Target, a P-II family nitrogen regulator from the Bacteroidota/Chlorobiota group: MKEIKAFIRPNKVYDIVDKLKDAGFENITVSEAEGIGKFQDEKAFVSLMYSFTDSKIAKLEMVVKKKDVDSIVHIISEHGKTHEPGDGIIYVSDVERAYRVKTGLKNGF

Starting binder, a nanobody: QVQLQESGGGLVQAGGSLRLSCAASGTVFNILMMGWYRQAPGKERELVASIFSSGLIAYADSVKGRFTISRDNAKNTVYLQMNSLKPEDTAVYYCAVLKYRSSSSRTLDRYWGQGTQVTVSS

Modelled complex:
Amino acid sequence: MKEIKAFIRPNKVYDIVDKLKDAGFENITVSEAEGIGKFQDEKAFVSLMYSFTDSKIAKLEMVVKKKDVDSIVHIISEHGKTHEPGDGIIYVSDVERAYRVKTGLKNGF
Amino acid sequence: QVQLQESGGGLVQAGGSLRLSCAASGTVFNILMMGWYRQAPGKERELVASIFSSGLIAYADSVKGRFTISRDNAKNTVYLQMNSLKPEDTAVYYCAVLKYRSSSSRTLDRYWGQGTQVTVSS
Repeated sequence: MKEIKAFIRPNKVYDIVDKLKDAGFENITVSEAEGIGKFQDEKAFVSLMYSFTDSKIAKLEMVVKKKDVDSIVHIISEHGKTHEPGDGIIYVSDVERAYRVKTGLKNGF
Repeated sequence: QVQLQESGGGLVQAGGSLRLSCAASGTVFNILMMGWYRQAPGKERELVASIFSSGLIAYADSVKGRFTISRDNAKNTVYLQMNSLKPEDTAVYYCAVLKYRSSSSRTLDRYWGQGTQVTVSS
């Protein structure tokens, strides 16, 4: 299982969610945040940071099958981009373990 | 199970104002976001304005400074105050809602209204 964590423009949330649902991905956690800070290495990541043209951002979180990661990243990128700095970033990470809160049991998917 | 009722559209001269309303009824708990989209003939729909349950507001660049979104949480109603209207604002305006299915679900459901026509004459 993979976790996808996407930091995107708030005005792109509906369109991204709409396209994810059309593709059959319905379980999405959305939260709002303010981005504060600067790159430690401004030259290396200026074009890739979601950092500094708008301090307000949205975060999308999903836990998905490895096989679905590329299609989900594609949908988020295509419907979240404006071709301007600050479009955001998508992190993909391994989910080592997952437990249901109700039961405390592993692998309850 | 959410019904959306838009109102406030109509014909207005350029430079005029309109106020749109959208009332949400039914299972209106766990609303994440309410907002307005518009679609002109032959164009893709586009975001106009949105307001999140946190109070975070987002606008399209084309309406910033002219349009104001607000929400009455007690009535589950979102408003769009549209000032300094231009012929380019002519479109069908749709209310849009994102809602979690329940307090224990991460399933997001999307809802659209039937739309209200806004026509700005020069």

The site on the target combines a helical stretch from Pro10 to Asp22, a loop at Glu26 and Asn27, a strand from Ile28 to Ala33, and Lys56 and Ile57 on another strand. The nanobody approaches it with all three CDRs and part of its framework. Numbering is sequential along each chain and follows no antibody scheme.

The structures are predicted, and every verdict on binding is computed from their interfaces, with nothing measured. Each mutant is made from, and compared with, the best design so far, which I call the template.

Tyr100→Phe, in CDR3, is predicted to bind far worse. The tyrosine hydroxyl hydrogen-bonds to the backbone of target Ile28 and Val30, and without it the model cannot place the binder reliably. In this template, the hydroxyl seems to pin the loop to the strand.

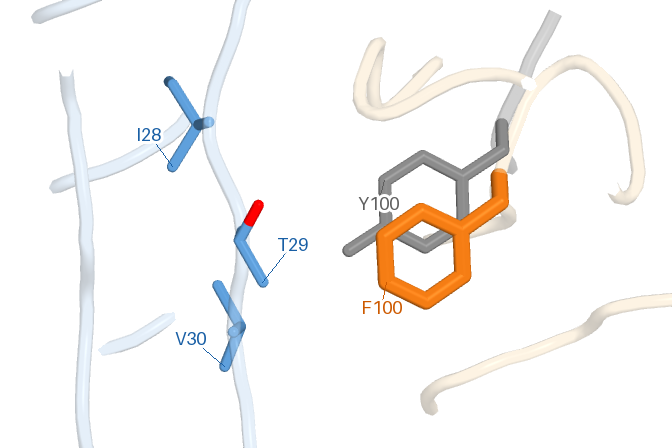
Tyr100→Phe beside target Ile28, Thr29 and Val30, with the old side chain gray, the new one orange and the target's residues blue. Dashes in these pictures mark polar contacts in a single prediction; the text goes by what most predictions agree on, which may be fewer bonds.

Leu32→Phe/Phe52→Leu ranks far worse. In the template, CDR1's Leu32 rests on target Val30, and CDR2's Phe52 covers target Pro10, Val13 and Glu32. Moving the aromatic ring from one loop to the other leaves no dependable model of the complex, and either edit could be responsible.

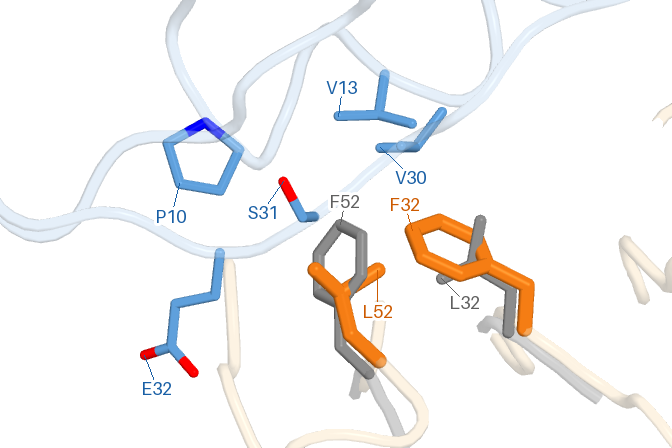
Leu32→Phe/Phe52→Leu with target Pro10, Val13, Val30 and Glu32.

Phe29→Ser/Arg110→Tyr underperforms in silico, and its docking is uncertain. Phe29 in CDR1 has no consistent contact, whereas Arg110 in CDR3 lies against target Tyr14 and Lys21 and forms salt bridges with Asp18 and Asp22. The lost charge is the natural suspect, though removing Phe29 could also disturb CDR1.

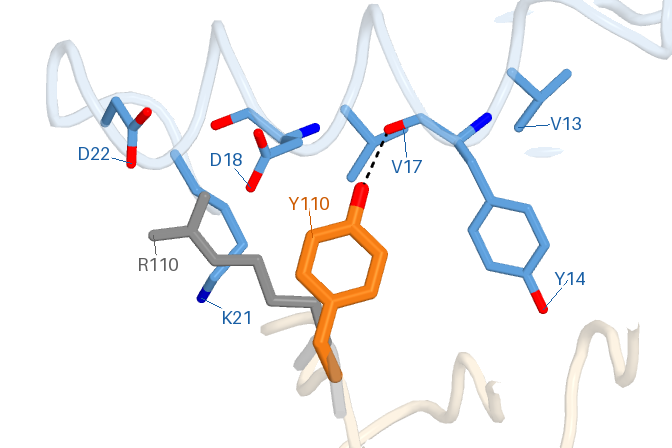
Arg110→Tyr with target Tyr14, Asp18, Lys21 and Asp22.

With Tyr100→Trp, the binder is predicted to bind worse and finds no settled position. The larger indole probably cannot put its donor where the tyrosine hydroxyl meets the backbone of target Ile28 and Val30.

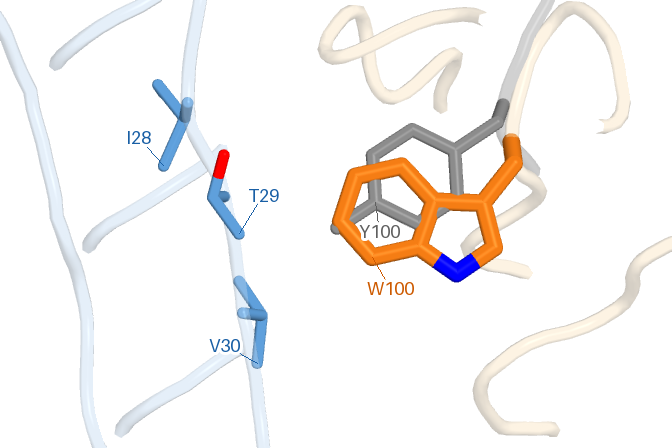
Tyr100→Trp with target Ile28, Thr29 and Val30.

Ser54→Lys/Leu108→Val ranks better and becomes the template. In CDR2, the serine's hydrogen bond to target Glu32 gives way to packing and a backbone hydrogen bond from Lys54, while binder Gly55 and Leu56 add backbone bonds to the same glutamate. In CDR3, Val108 keeps the leucine's packing on target Val17 and Ile28 and its backbone bonds to Lys21 and Glu26. The visible gain is in CDR2, but this mutant cannot apportion the credit.

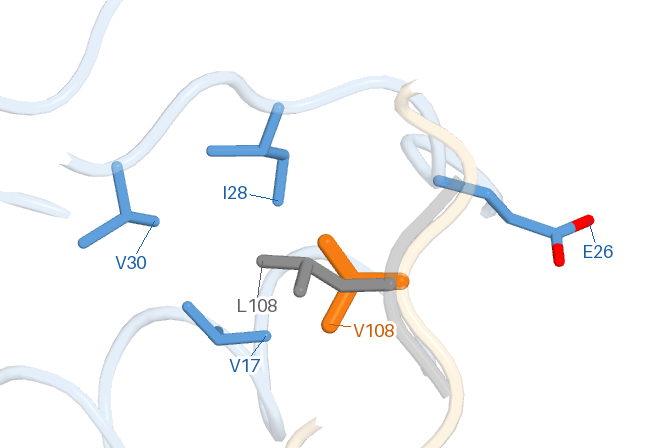
Leu108→Val with target Val17, Glu26, Ile28 and Val30.

Leu32→Phe on its own is predicted to bind better and is carried forward. Like the leucine, the ring sits on target Val30, and its broader face may cover the strand more fully. The contacts do not really explain the gain, since binder Tyr100 loses its bond to target Ile28 and binder Asp109 its salt bridge with target Lys21. The result points to Phe52→Leu as the trouble in the earlier pair, although the template has changed.

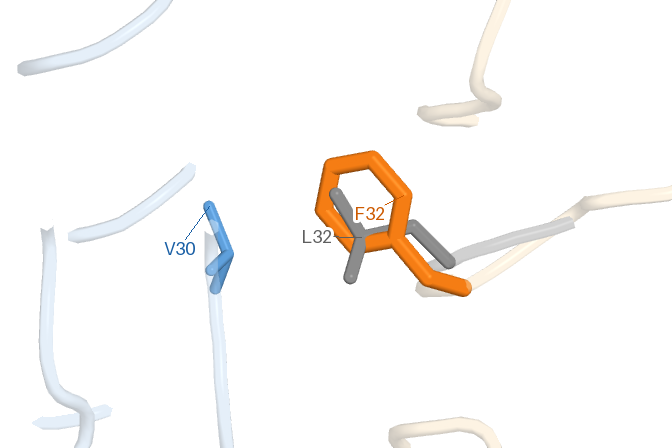
Leu32→Phe with target Val30.

Arg110→Asp is far less likely to bind, by the model, which yields no trustworthy complex. A carboxylate replaces the cation that paired with target Asp18 and Asp22, so attraction presumably turns into repulsion.

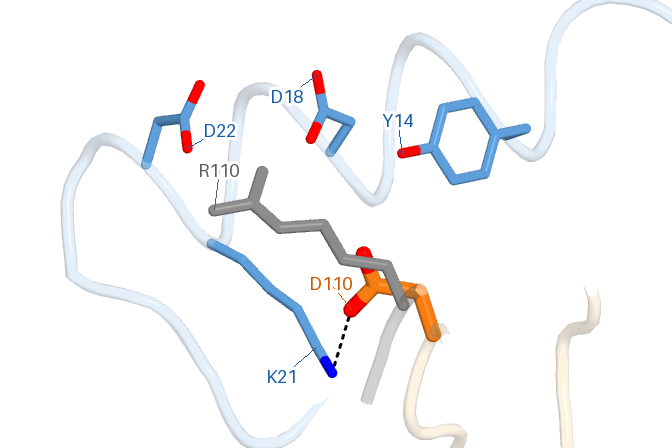
Arg110→Asp with target Tyr14, Asp18, Lys21 and Asp22.

Leu56→Ile/Thr107→Pro ranks about level with the template and is not kept. Ile56 in CDR2 still packs against target Pro10, Glu32 and Lys56. Pro107 in CDR3 touches target Asn27 but cannot make the threonine's hydrogen bond to it, and neighbouring Arg106 loses its backbone pairing with target Ile28. The edits may both be neutral, or they may cancel.

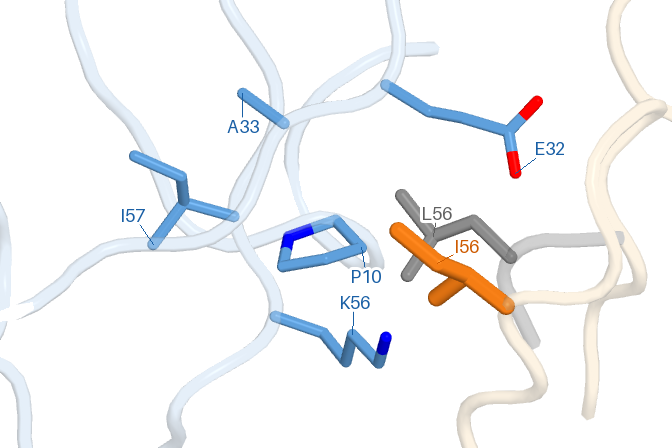
Leu56→Ile with target Pro10, Glu32 and Lys56.

Tyr111→Val is predicted to bind worse. This CDR3 tyrosine only grazes target Tyr14, and the valine makes no lasting contact. However, framework Arg45 loses its salt bridges with target Asp15 and Asp18, so the ring may help indirectly by holding the binder in position against the helix.

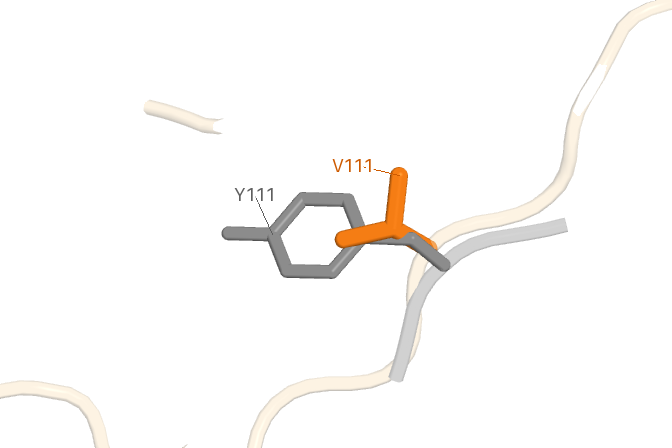
Tyr111→Val, with no target residue close enough to be drawn.

Met33→Gly/Tyr59→His underperforms by a wide margin in silico. CDR1's Met33 packs against target Tyr14, where glycine offers only a backbone hydrogen bond, and the salt bridges of binder Arg45 disappear. Position 59 in CDR2 just brushes target Asn11 with either side chain. I suspect the lost packing around Tyr14, but the edits are not separated.

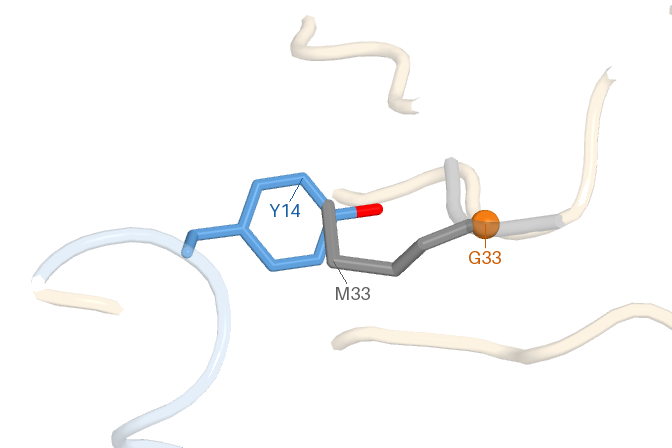
Met33→Gly with target Tyr14.

Tyr100→Phe, made on the present template, leaves predicted binding about unchanged and is not kept. Here the tyrosine bonds only to the backbone of target Val30, and phenylalanine packs on that residue instead, while binder Phe32 spreads onto target Ser31 and Glu32. The hydroxyl that mattered at the start now seems dispensable, so an edit's effect depends on its background.

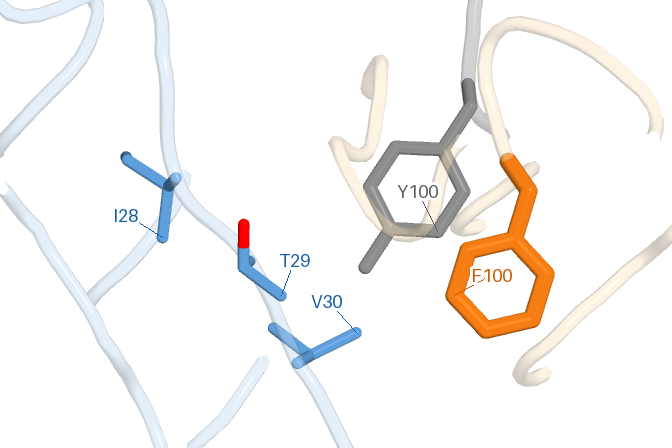
Tyr100→Phe with target Ile28, Thr29 and Val30.

Leu56→Ile/Val108→Leu ranks worse. Ile56 preserves the leucine's contacts, but Leu108 shifts from target Ile28 toward Val30 and loses its backbone pairing with target Glu26. Binder Arg101 also loses its salt bridge to that glutamate, so the visible losses lie in CDR3.

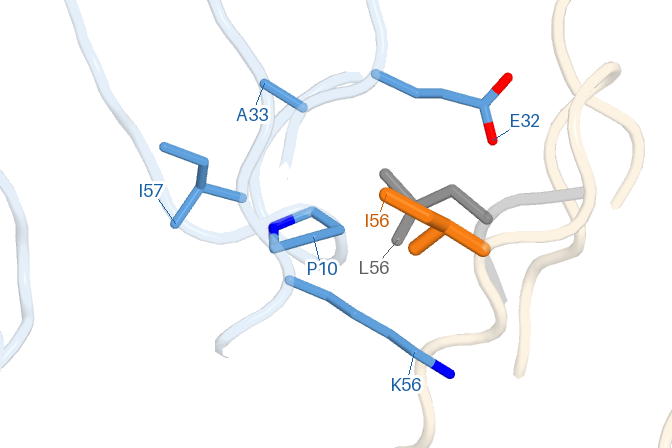
Leu56→Ile with target Pro10, Glu32 and Lys56.

Val108→Leu alone is less likely to bind, by the model. The leucine reaches target Val30 as well as Val17 and Ile28, yet the backbone pairing with Glu26 is again lost. In this template the compact valine apparently lets CDR3 sit better against the target, which suggests it contributed to the gain when it arrived with Lys54.

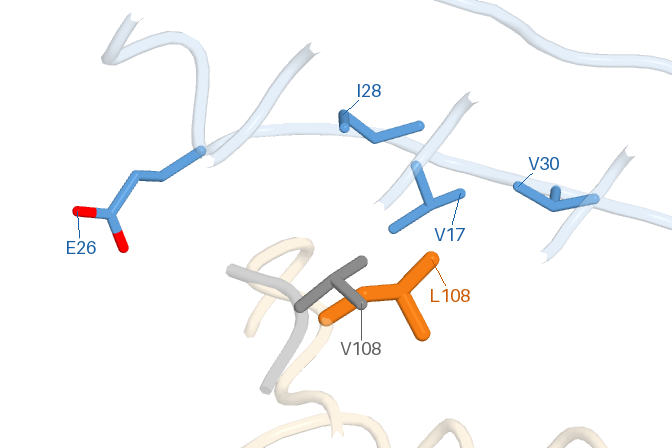
Val108→Leu with target Val17, Glu26, Ile28 and Val30.

Leu56→Ile alone outperforms the template in silico and replaces it. The isoleucine packs on the same target Pro10, Glu32 and Lys56, though it and binder Gly55 give up backbone bonds to Glu32. In exchange, binder Ser53 bonds to that glutamate and binder Phe32 extends over target Ser31 and Glu32. Branching near the backbone may reseat CDR2, but similar shifts occur in mutants that gain nothing. In the earlier pairs, Pro107 and Leu108 appear to have masked this benefit.

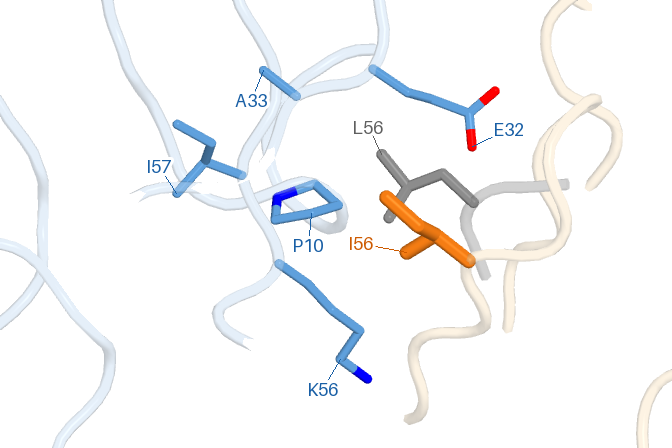
Leu56→Ile with target Pro10, Glu32 and Lys56.

For Arg110→Leu, the model predicts far worse binding. Leucine still packs on target Tyr14 and Asp18, but the salt bridges to Asp18 and Asp22 and the hydrogen bond to the Asp18 backbone are gone, as are the salt bridges of binder Arg45. Nonpolar contact alone seems a poor substitute beside this acidic helix.

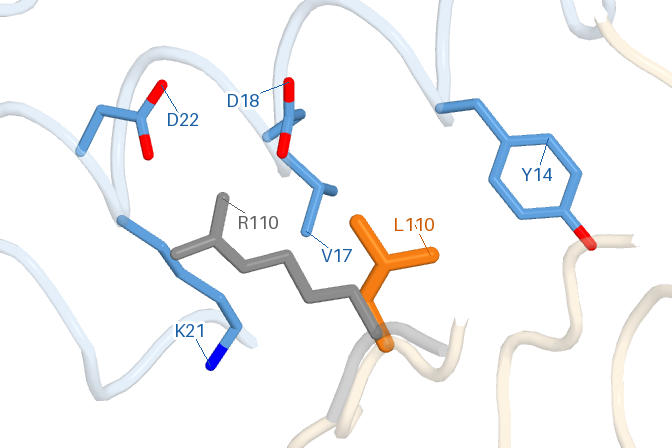
Arg110→Leu with target Tyr14, Asp18, Lys21 and Asp22.

Ala58→Asp, in CDR2, ranks much the same and is left behind. The aspartate keeps the alanine's contact with target Asn11 and adds a hydrogen bond to it, which may only repay the cost of stripping water from a carboxylate.

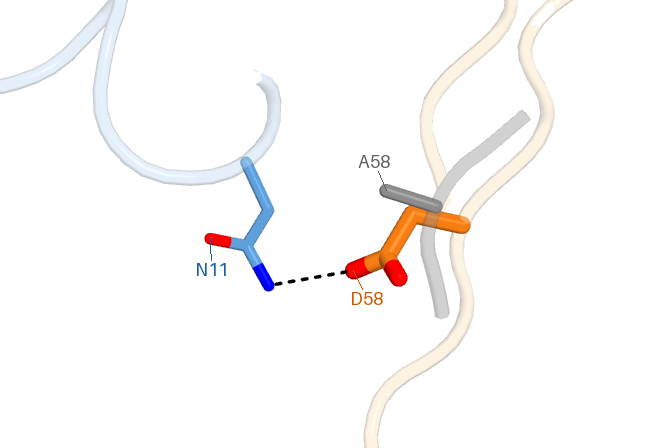
Ala58→Asp with target Asn11.

Arg110→Asp, on the template that now carries Ile56, again ranks far worse, with no reliable placement on the target. The gain in CDR2 does not appear to make up for an acid facing target Asp18 and Asp22.

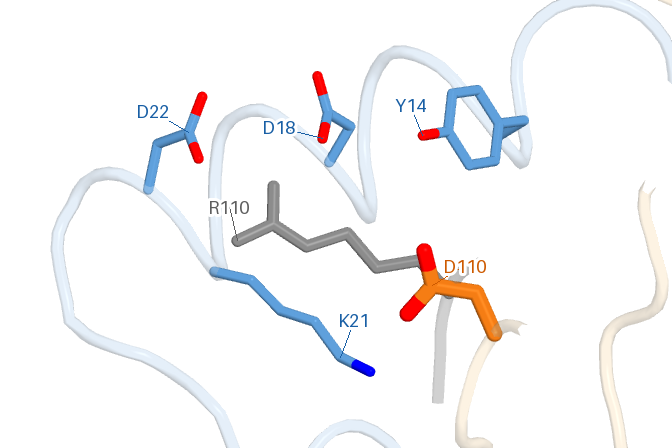
Arg110→Asp with target Tyr14, Asp18, Lys21 and Asp22.

Ile57→Phe, in the binder's CDR2, is predicted to bind worse. Neither side chain contacts the target consistently, so the effect is probably indirect, through the shape of the loop. Binder Phe32 withdraws from target Ser31 and Glu32, and binder Tyr100 stops packing on target Val30.

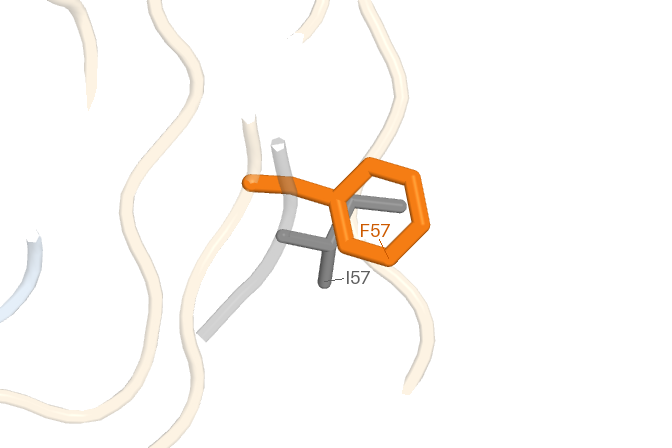
Ile57→Phe, with no target residue near enough to be drawn.

Phe52→Trp performs about as well as the template in silico and is not adopted. The indole keeps the contacts with target Pro10 and Glu32 and reaches Val13, but binder Phe32 and Ser53 lose contacts with the strand. The larger ring seems to fit, with gains and losses in balance.

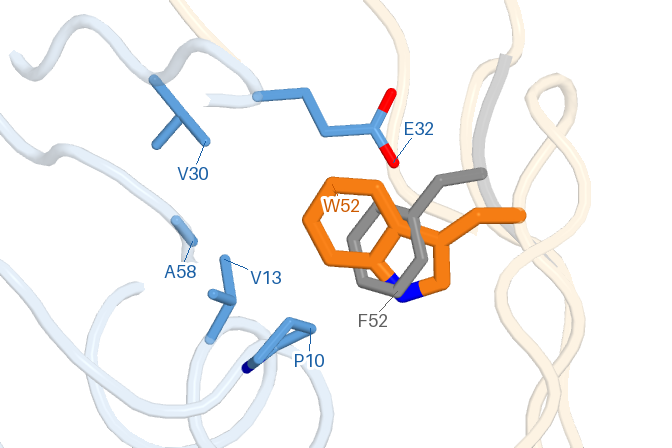
Phe52→Trp with target Pro10, Val13, Val30 and Glu32.

The best design overall carries Leu32→Phe/Ser54→Lys/Leu56→Ile/Leu108→Val. It is predicted to bind far better than the starting nanobody, with moderate confidence in the modelled interface.

Final binder: QVQLQESGGGLVQAGGSLRLSCAASGTVFNIFMMGWYRQAPGKERELVASIFSKGIIAYADSVKGRFTISRDNAKNTVYLQMNSLKPEDTAVYYCAVLKYRSSSSRTVDRYWGQGTQVTVSS

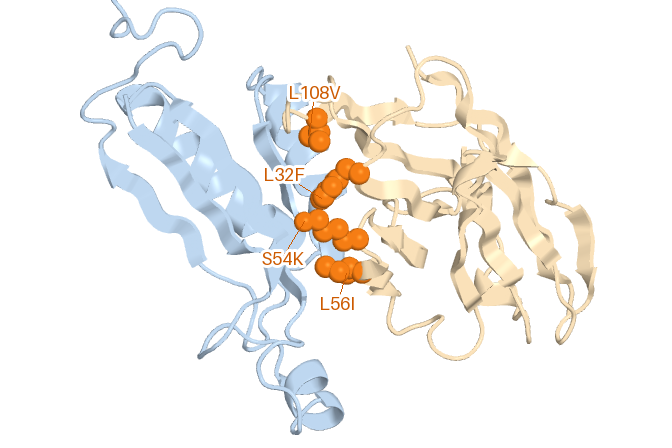
The whole final complex, with the target pale blue, the binder pale orange and the side chains that differ from the start as orange spheres.

Against this target, the predictions most clearly favor a long, positively charged side chain at binder position 110, where arginine meets target Asp18 and Asp22. Framework Arg45 complements it at target Asp15 and Asp18. Target Tyr14 is enclosed by binder Met33, Tyr37, Leu98 and Trp112, although none of these is tested alone.

Along the target's strand, the predictions favor aromatic and branched nonpolar side chains from the binder: phenylalanine at 32 over Val30, phenylalanine or tryptophan at 52 and isoleucine at 56 around Pro10 and Glu32, and valine at 108 against Val17. Tyrosine is the safest choice at 100, with phenylalanine tolerated only in a later template. Lys54 belongs to the best design but has no separate evidence, and position 58 accepts alanine or aspartate.

The predictions disfavor an acidic or uncharged residue at 110, tryptophan at 100 and a return to leucine at 108, and they cast suspicion on leucine at 52, glycine at 33 and proline at 107. They also favor keeping the binder's Ile57 and Tyr111, which hardly meet the target but may support the residues that do.